# Side-chain replacements in a minibinder against a GIY-YIG domain-containing protein

The target was a bacterial GIY-YIG domain-containing protein.

Target sequence: MLWTVYVLVSNSSSRSYVGITKDLDRRLQQHNGELPGGARTTTHGRPWKIGVRYGPFEERGEAQRVEYEVKKRRGADRLVWVPAAPGI

Starting binder sequence: MAKLKPKEYRIAKVEVVAITAIITLIFGRSKGKRPLIIELFIPFKSKKEAEKFLKKLIKIAKKQ

Predicted structure:
Amino acid sequence: MLWTVYVLVSNSSSRSYVGITKDLDRRLQQHNGELPGGARTTTHGRPWKIGVRYGPFEERGEAQRVEYEVKKRRGADRLVWVPAAPGI
Amino acid sequence: MAKLKPKEYRIAKVEVVAITAIITLIFGRSKGKRPLIIELFIPFKSKKEAEKFLKKLIKIAKKQ
Repeated sequence: MLWTVYVLVSNSSSRSYVGITKDLDRRLQQHNGELPGGARTTTHGRPWKIGVRYGPFEERGEAQRVEYEVKKRRGADRLVWVPAAPGI
Repeated sequence: MAKLKPKEYRIAKVEVVAITAIITLIFGRSKGKRPLIIELFIPFKSKKEAEKFLKKLIKIAKKQ
């Protein structure tokens, strides 16, 4: 199973959301209330769109490390972050 | 994640859809692993601004 790290951008606010998933299309629908199982923090700020996606990752831990790095950024910096060097 | 050299990633695709620039980067990884693909969706205030950005990226990609 392959993992994707994603950053969502709200179309109705300045908010962003960072997560990981094995099925980004389905997860986006959940965040937008088109399917059950969204996150509580994304109920406000719908609709959401993809700002960035990273992957694929064969291991969850690799995705979690990237997710952590992305979450360290704030605001617009989340939308343009790329790895600078190997070993992150 | 294995060692990556600064020149091991490249701009694989750049396009403009409406007012959004979509940039696909490929980033090399350790032996035996799939390349890291990063897709950036950059919104602009107008199609003109998105196309100006695209032209700049095409120049950079040609030098890779």

All structures were predicted and all effects judged by comparing modelled interfaces, so nothing here was measured.

## Trial 1: Arg29Leu

The Arg29Leu variant was predicted to bind about as strongly as the starting design, which remained the baseline. In a binder loop, Arg29 had formed a salt bridge with target Glu62 and a hydrogen bond to the backbone of target Pro56. Leucine's side chain could make neither and found no lasting partner, while binder Lys33 also lost its bridge to Glu62. These polar links apparently contributed little in this design.

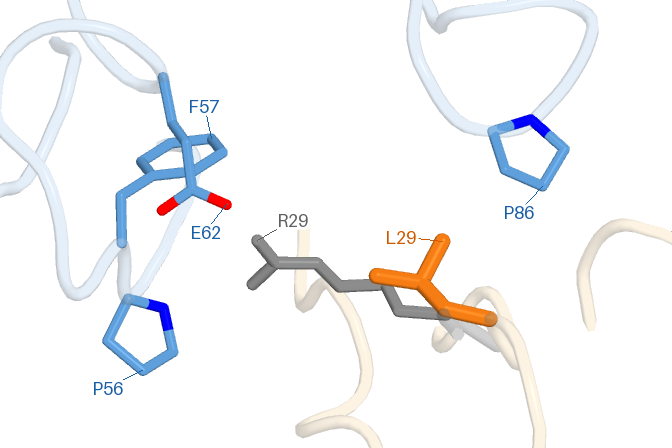
Arg29Leu, with the old side chain in gray, the new one in orange, and target Pro56, Phe57, Glu62 and Pro86 in blue. These views use one predicted model apiece and draw its polar contacts as dashes; a bond that most other predictions lack is treated as absent in the text.

## Trial 2: Lys3Trp

Next came Lys3Trp, and predicted affinity was roughly maintained. Lys3, in a binder loop, had made no stable contact, whereas tryptophan rested against target Val66 in a shifted pose. The added hydrophobic contact brought no net benefit, and the baseline stood.

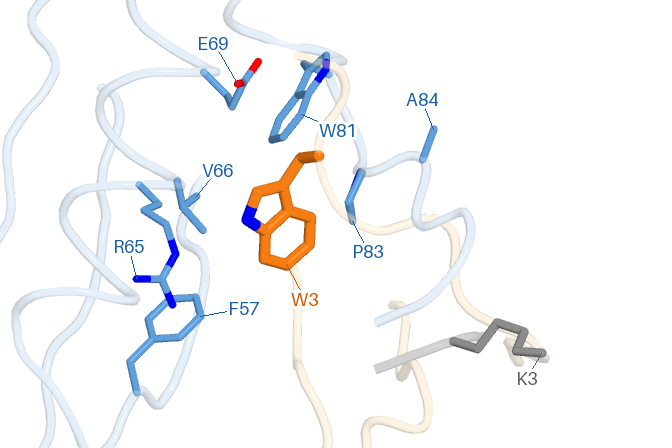
Lys3Trp near target Phe57, Val66 and Trp81, with the old binder superimposed on the new pose.

## Trial 3: Ile38Arg

With Ile38Arg, the binder's modelled hold on the target loosened. Ile38, on the binder's third strand, had nestled against target Tyr54, Val82 and Pro83. The variant could not be placed reliably, perhaps because burying a charge among these largely nonpolar side chains was costly. Isoleucine stayed.

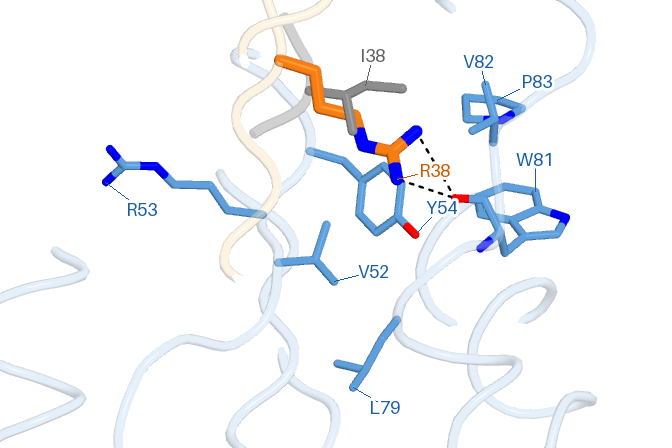
Ile38Arg beside target Tyr54, Val82 and Pro83.

## Trial 4: Glu39Lys

The Glu39Lys variant was expected to bind less strongly. Binder Glu39 had engaged target Arg53 through backbone hydrogen bonding, packing and a salt bridge. Lysine would have set one positive charge beside another, a plausible reason why no dependable binding arrangement emerged. Glutamate was retained.

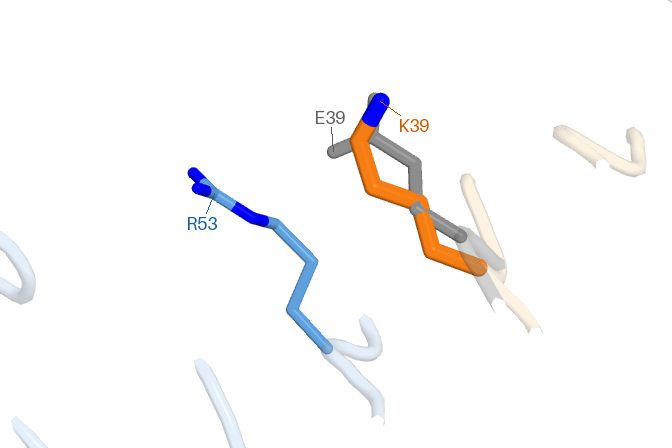
Glu39Lys and target Arg53, with the variant superimposed on the earlier pose.

## Trial 5: Arg34Tyr

Arg34Tyr was tried, and computed affinity stayed about level. Arg34, in a binder loop, had lain against target Leu2 and Pro56, and tyrosine kept both while adding target Glu58. Binder Lys33 traded its salt bridge with target Glu62 for a backbone hydrogen bond to Glu58. Gains and losses may have cancelled, and the replacement was not adopted.

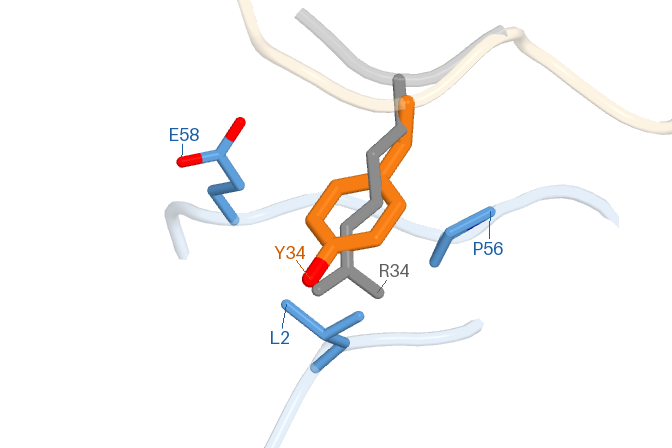
Arg34Tyr with target Leu2, Pro56 and Glu58.

## Trial 6: Lys7Gly and Gly28Lys

With Lys7Gly and Gly28Lys together, the predicted hold tightened greatly, and this variant became the baseline. Neither position, on the binder's first and second strands respectively, had been in steady contact. Even afterwards, Gly7 only grazed target Ala84 and Pro86, and Lys28 only brushed Pro86.

More happened nearby: binder Pro6 settled against target Pro86, binder Ser30 formed a backbone hydrogen bond with that same proline, and binder Arg29 packed against target Phe57. The pair probably helped indirectly, by letting the binder fit the target's C-terminal loop, but this trial could not apportion the credit.

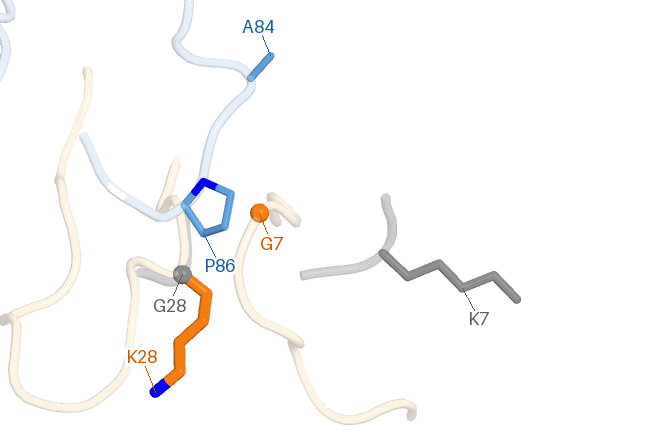
Lys7Gly and Gly28Lys near target Ala84 and Pro86, with the old binder superimposed on the new pose.

## Trial 7: Arg29Met

The Arg29Met variant was predicted to bind less strongly than the new baseline and was set aside. Despite lying near the like charge of target Arg65, binder Arg29 had packed against target Phe57, paired with Glu62 and hydrogen-bonded to the backbone of Ile88. Methionine merely skimmed target Pro86 and Ile88. Since leucine had been tolerated earlier, arginine seemed to have gained importance as its surroundings changed.

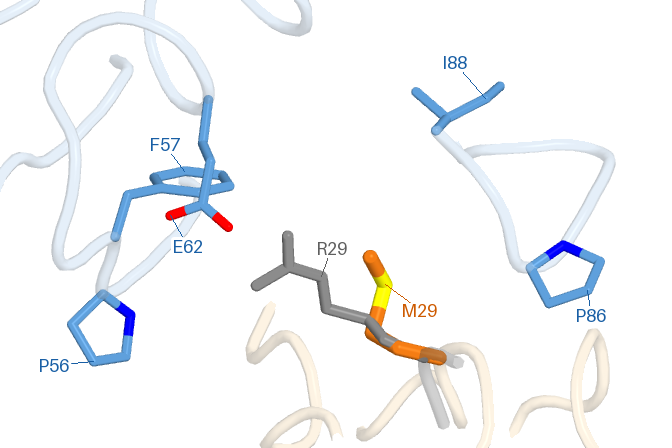
Arg29Met among target Phe57, Glu62, Pro86 and Ile88.

## Trial 8: Leu36His

Leu36His followed, and predicted affinity fell sharply. Leu36, on the binder's third strand, had covered target Tyr54, Gly55, Phe57 and Pro83. Histidine made only glancing contact with target Pro56 and Phe57, the pose moved, and binder Pro6, Phe27 and Arg29 lost packing contacts. A polar ring appeared ill suited to this hydrophobic patch, and leucine stayed.

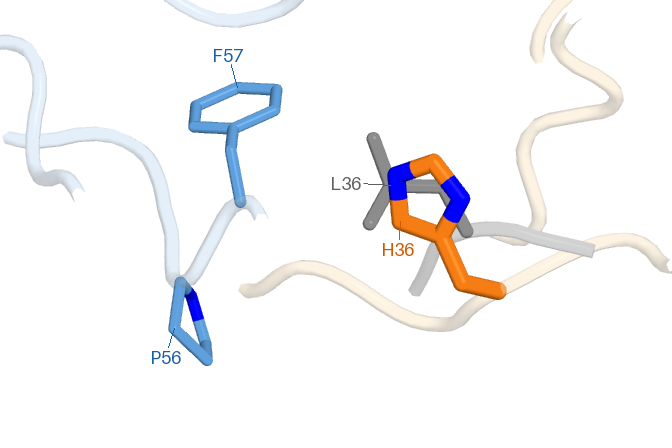
Leu36His near target Pro56 and Phe57, with the old binder superimposed on the new pose.

## Trial 9: Lys33Asn

With Lys33Asn, the computed hold loosened, so lysine was kept. Binder Lys33 had sat near target Arg65, while asparagine hardly reached target Glu58. Relieving that repulsion might have been expected to help, so the local contacts did not explain the result, although binder Phe27 did lose contact with target Ala85.

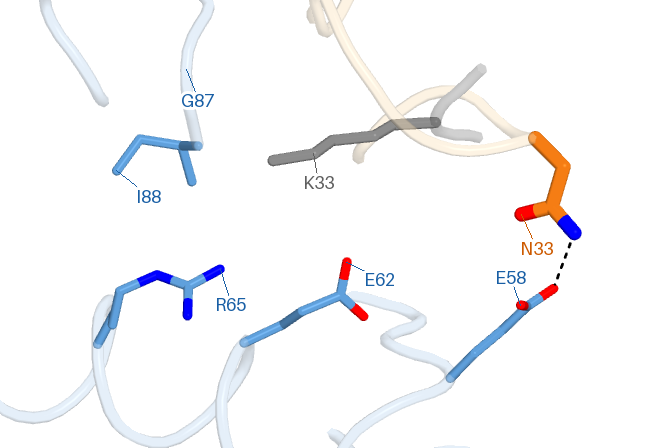
Lys33Asn with target Glu58, Glu62 and Arg65.

## Trial 10: Ile38Val

The Ile38Val variant was expected to bind far less strongly and was dropped. Valine, one carbon smaller, still met target Tyr54 but no longer reached Val82 or Pro83. Binder Tyr9 also lost interactions with those two residues, though binder Phe27 gained contact with Val82. Taken with the arginine trial, this suggested that the site needed reach as well as hydrophobicity.

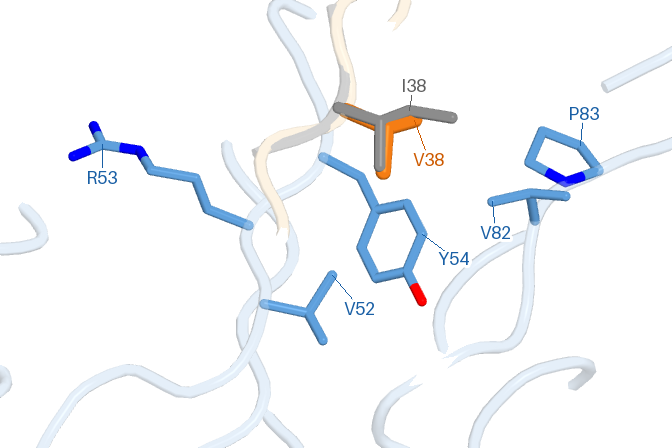
Ile38Val beside target Tyr54, Val82 and Pro83.

## Trial 11: Phe27Glu

The next replacement was Phe27Glu, and modelled affinity worsened greatly. From the binder's second strand, Phe27 had supported target Pro83, Ala85, Pro86 and Ile88. Glutamate held none of them, and binder Pro6 and Arg29 lost contacts too. The ring, which was kept, probably gave the target loop a nonpolar platform that a carboxylate could not.

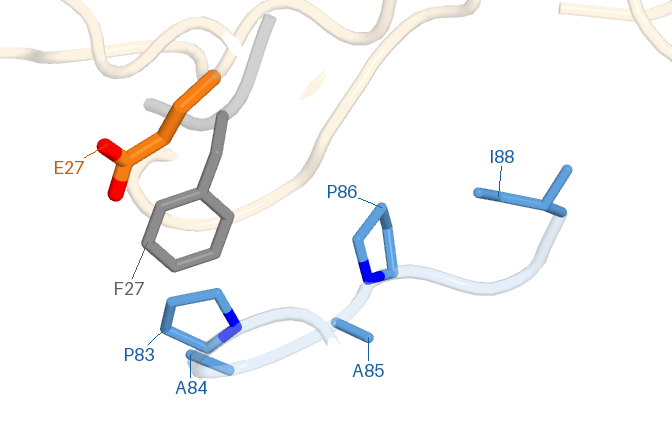
Phe27Glu alongside target Pro83, Ala85, Pro86 and Ile88.

## Trial 12: Arg29Lys

With Arg29Lys, the predicted hold loosened markedly. Lysine preserved the salt bridge to target Glu62 but lost the contacts with Phe57 and Ile88, and binder Phe27 parted from target Ala85 and Pro86. Charge alone seemed insufficient in this baseline, where arginine's flat guanidinium group could both pack and donate hydrogen bonds in several directions. Arginine remained.

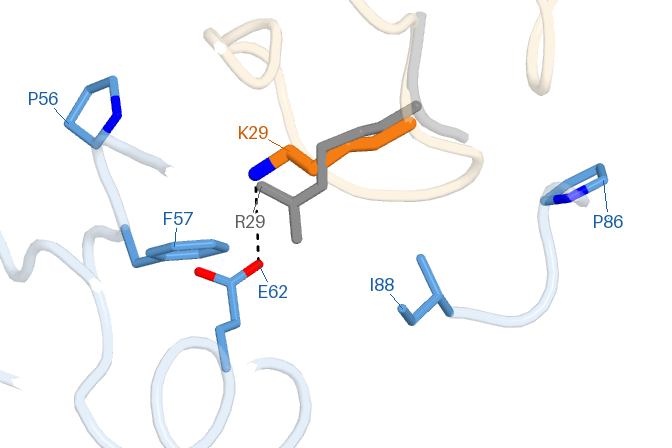
Arg29Lys among target Phe57, Glu62 and Ile88.

## Trial 13: Tyr9Val and Arg29Ala

The variant with Tyr9Val and Arg29Ala was predicted to bind far less strongly. On the binder's first strand, valine kept tyrosine's contact with target Val82 but lost its packing and hydrogen bond with Pro83. Ala29 made a backbone hydrogen bond with target Gly87 in place of all of arginine's interactions. Either replacement could have contributed, and neither was carried forward.

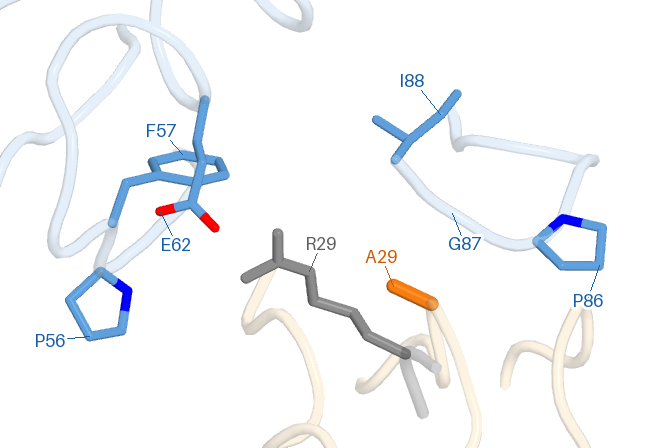
Arg29Ala with target Phe57, Glu62, Gly87 and Ile88.

## Trial 14: Phe41Asn

Phe41Asn came next, and computed affinity declined. Binder Phe41 had lain against target Ile50 and Gly51 while pairing with the Gly51 backbone. Asparagine kept the Gly51 contacts and added a hydrogen bond there, but gave up Ile50. The new bond apparently did not repay the lost hydrophobic packing, and phenylalanine stayed.

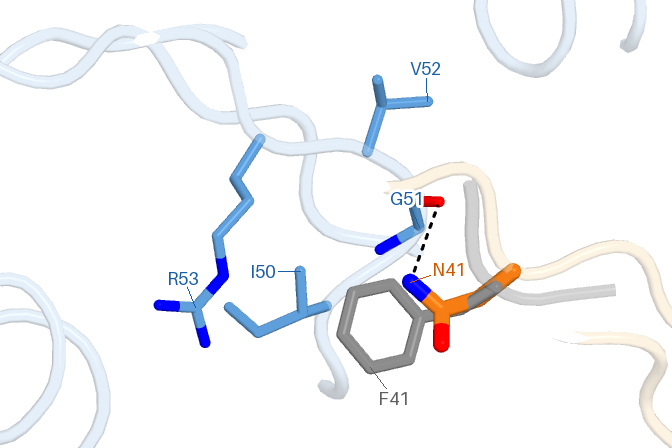
Phe41Asn beside target Ile50 and Gly51.

## Trial 15: Arg34Glu

With Arg34Glu, the modelled hold was essentially unchanged, and the baseline stood. Binder Arg34 had touched target Pro56 and formed a salt bridge with Glu58, whereas glutamate had no persistent partner. As tyrosine had also been tolerated, this loop position seemed to contribute little.

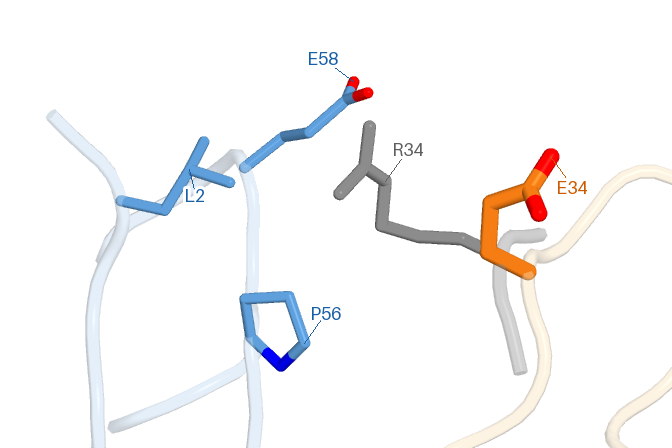
Arg34Glu near target Leu2, Pro56 and Glu58.

## Trial 16: Gly7Trp and Ile37Gln

The variant with Gly7Trp and Ile37Gln was expected to bind much less strongly and was not kept. Binder Gln37 preserved isoleucine's backbone hydrogen bond with target Gly55. Trp7 leaned on target Ala85, but binder Pro6, Tyr9 and Phe27 all lost contacts with that target loop. Crowding by tryptophan was plausible, although an effect of glutamine could not be excluded.

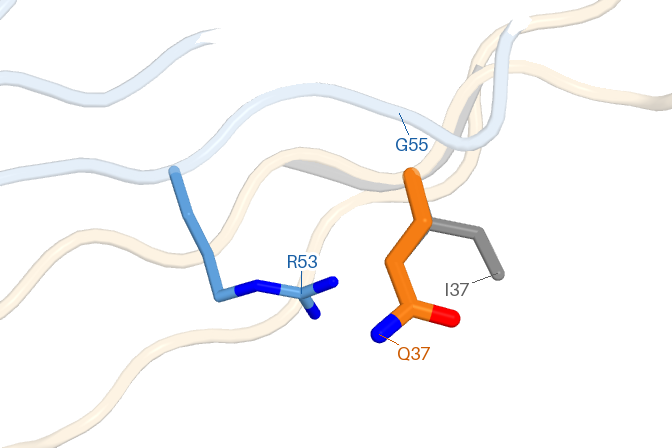
Ile37Gln with target Arg53 and Gly55.

## Trial 17: Ala18Gly

Ala18Gly was tried, and predicted affinity improved, making this variant the baseline. Neither residue at this binder loop position engaged the target steadily, so the contacts offered no explanation. Glycine may have eased a turn in the binder's own backbone.

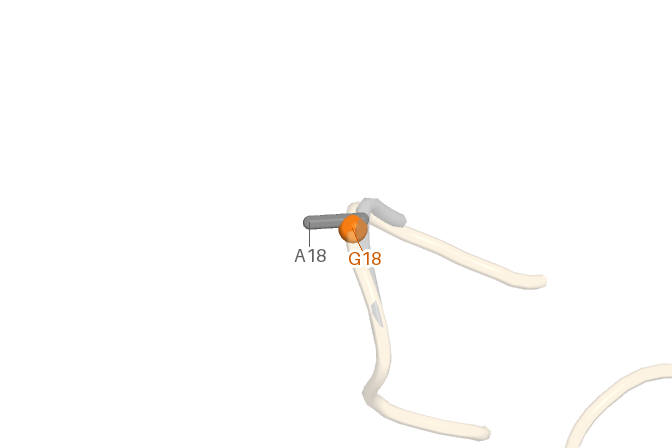
Ala18Gly, with no target residue near enough to be drawn.

## Trial 18: Leu40Phe

With Leu40Phe, the computed hold tightened, and the replacement joined the baseline. On the binder's third strand, Leu40 had reached only target Val52, while phenylalanine extended to Leu79, Val80 and Val82 as well. The larger ring probably filled this hydrophobic patch better, outweighing a lost contact between binder Ile38 and target Pro83.

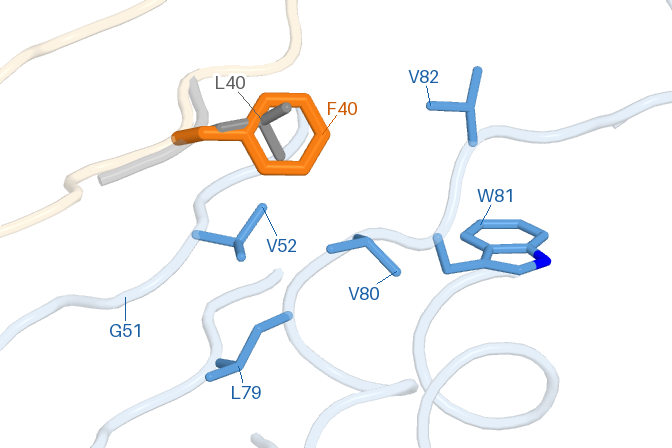
Leu40Phe among target Val52, Leu79, Val80 and Val82.

## Trial 19: Gly7Ser

The Gly7Ser variant was predicted to bind far less strongly, so glycine stayed. Serine lost glycine's light touch on target Ala84 and Pro86. Binder Leu4 and Glu8 gained contacts with that target loop, but binder Pro6, Tyr9 and Phe27 lost some of theirs. Even a small side chain seemed to disturb the fit, perhaps through its bulk or by restricting the backbone.

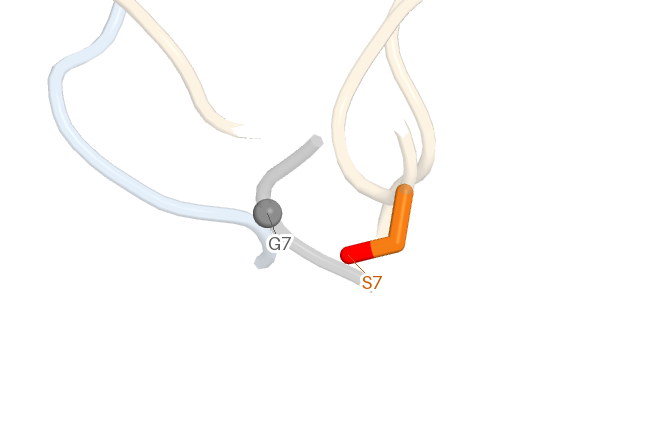
Gly7Ser, with the old binder superimposed on the new pose and no target residue near enough to be drawn.

## The final design

The best design came from trial 18 and carried Lys7Gly, Ala18Gly, Gly28Lys and Leu40Phe. It was predicted to bind far more strongly than the start, through a confidently modelled interface.

Final binder sequence: MAKLKPGEYRIAKVEVVGITAIITLIFKRSKGKRPLIIEFFIPFKSKKEAEKFLKKLIKIAKKQ

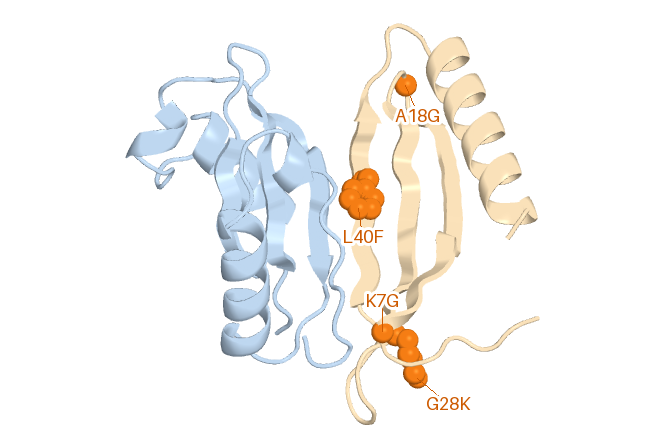
The final complex, with the target in pale blue, the binder in pale orange and the side chains that differ from the start as orange spheres.

## What this target wants from a binder

The predictions favored a binder strand whose backbone, at positions 37, 39 and 41, paired with target Gly55, Arg53 and Gly51. Along it they favored sizeable hydrophobic side chains (Leu36, Ile38, Phe40 and Phe41), with acidic Glu39 facing target Arg53.

They also favored a close fit to the target's C-terminal loop, with an aromatic platform at binder position 27 and glycine at 7. Once that fit was present, binder position 29 did best as arginine, linking target Phe57, Glu62 and Ile88. Binder Gly18 and Lys33 were preferred for unclear reasons, while position 34 was permissive.

The models disfavored polar or charged residues at the hydrophobic positions, a positive charge at 39 and a side chain at 7. Even the conservative Ile38Val and Arg29Lys carried large predicted costs.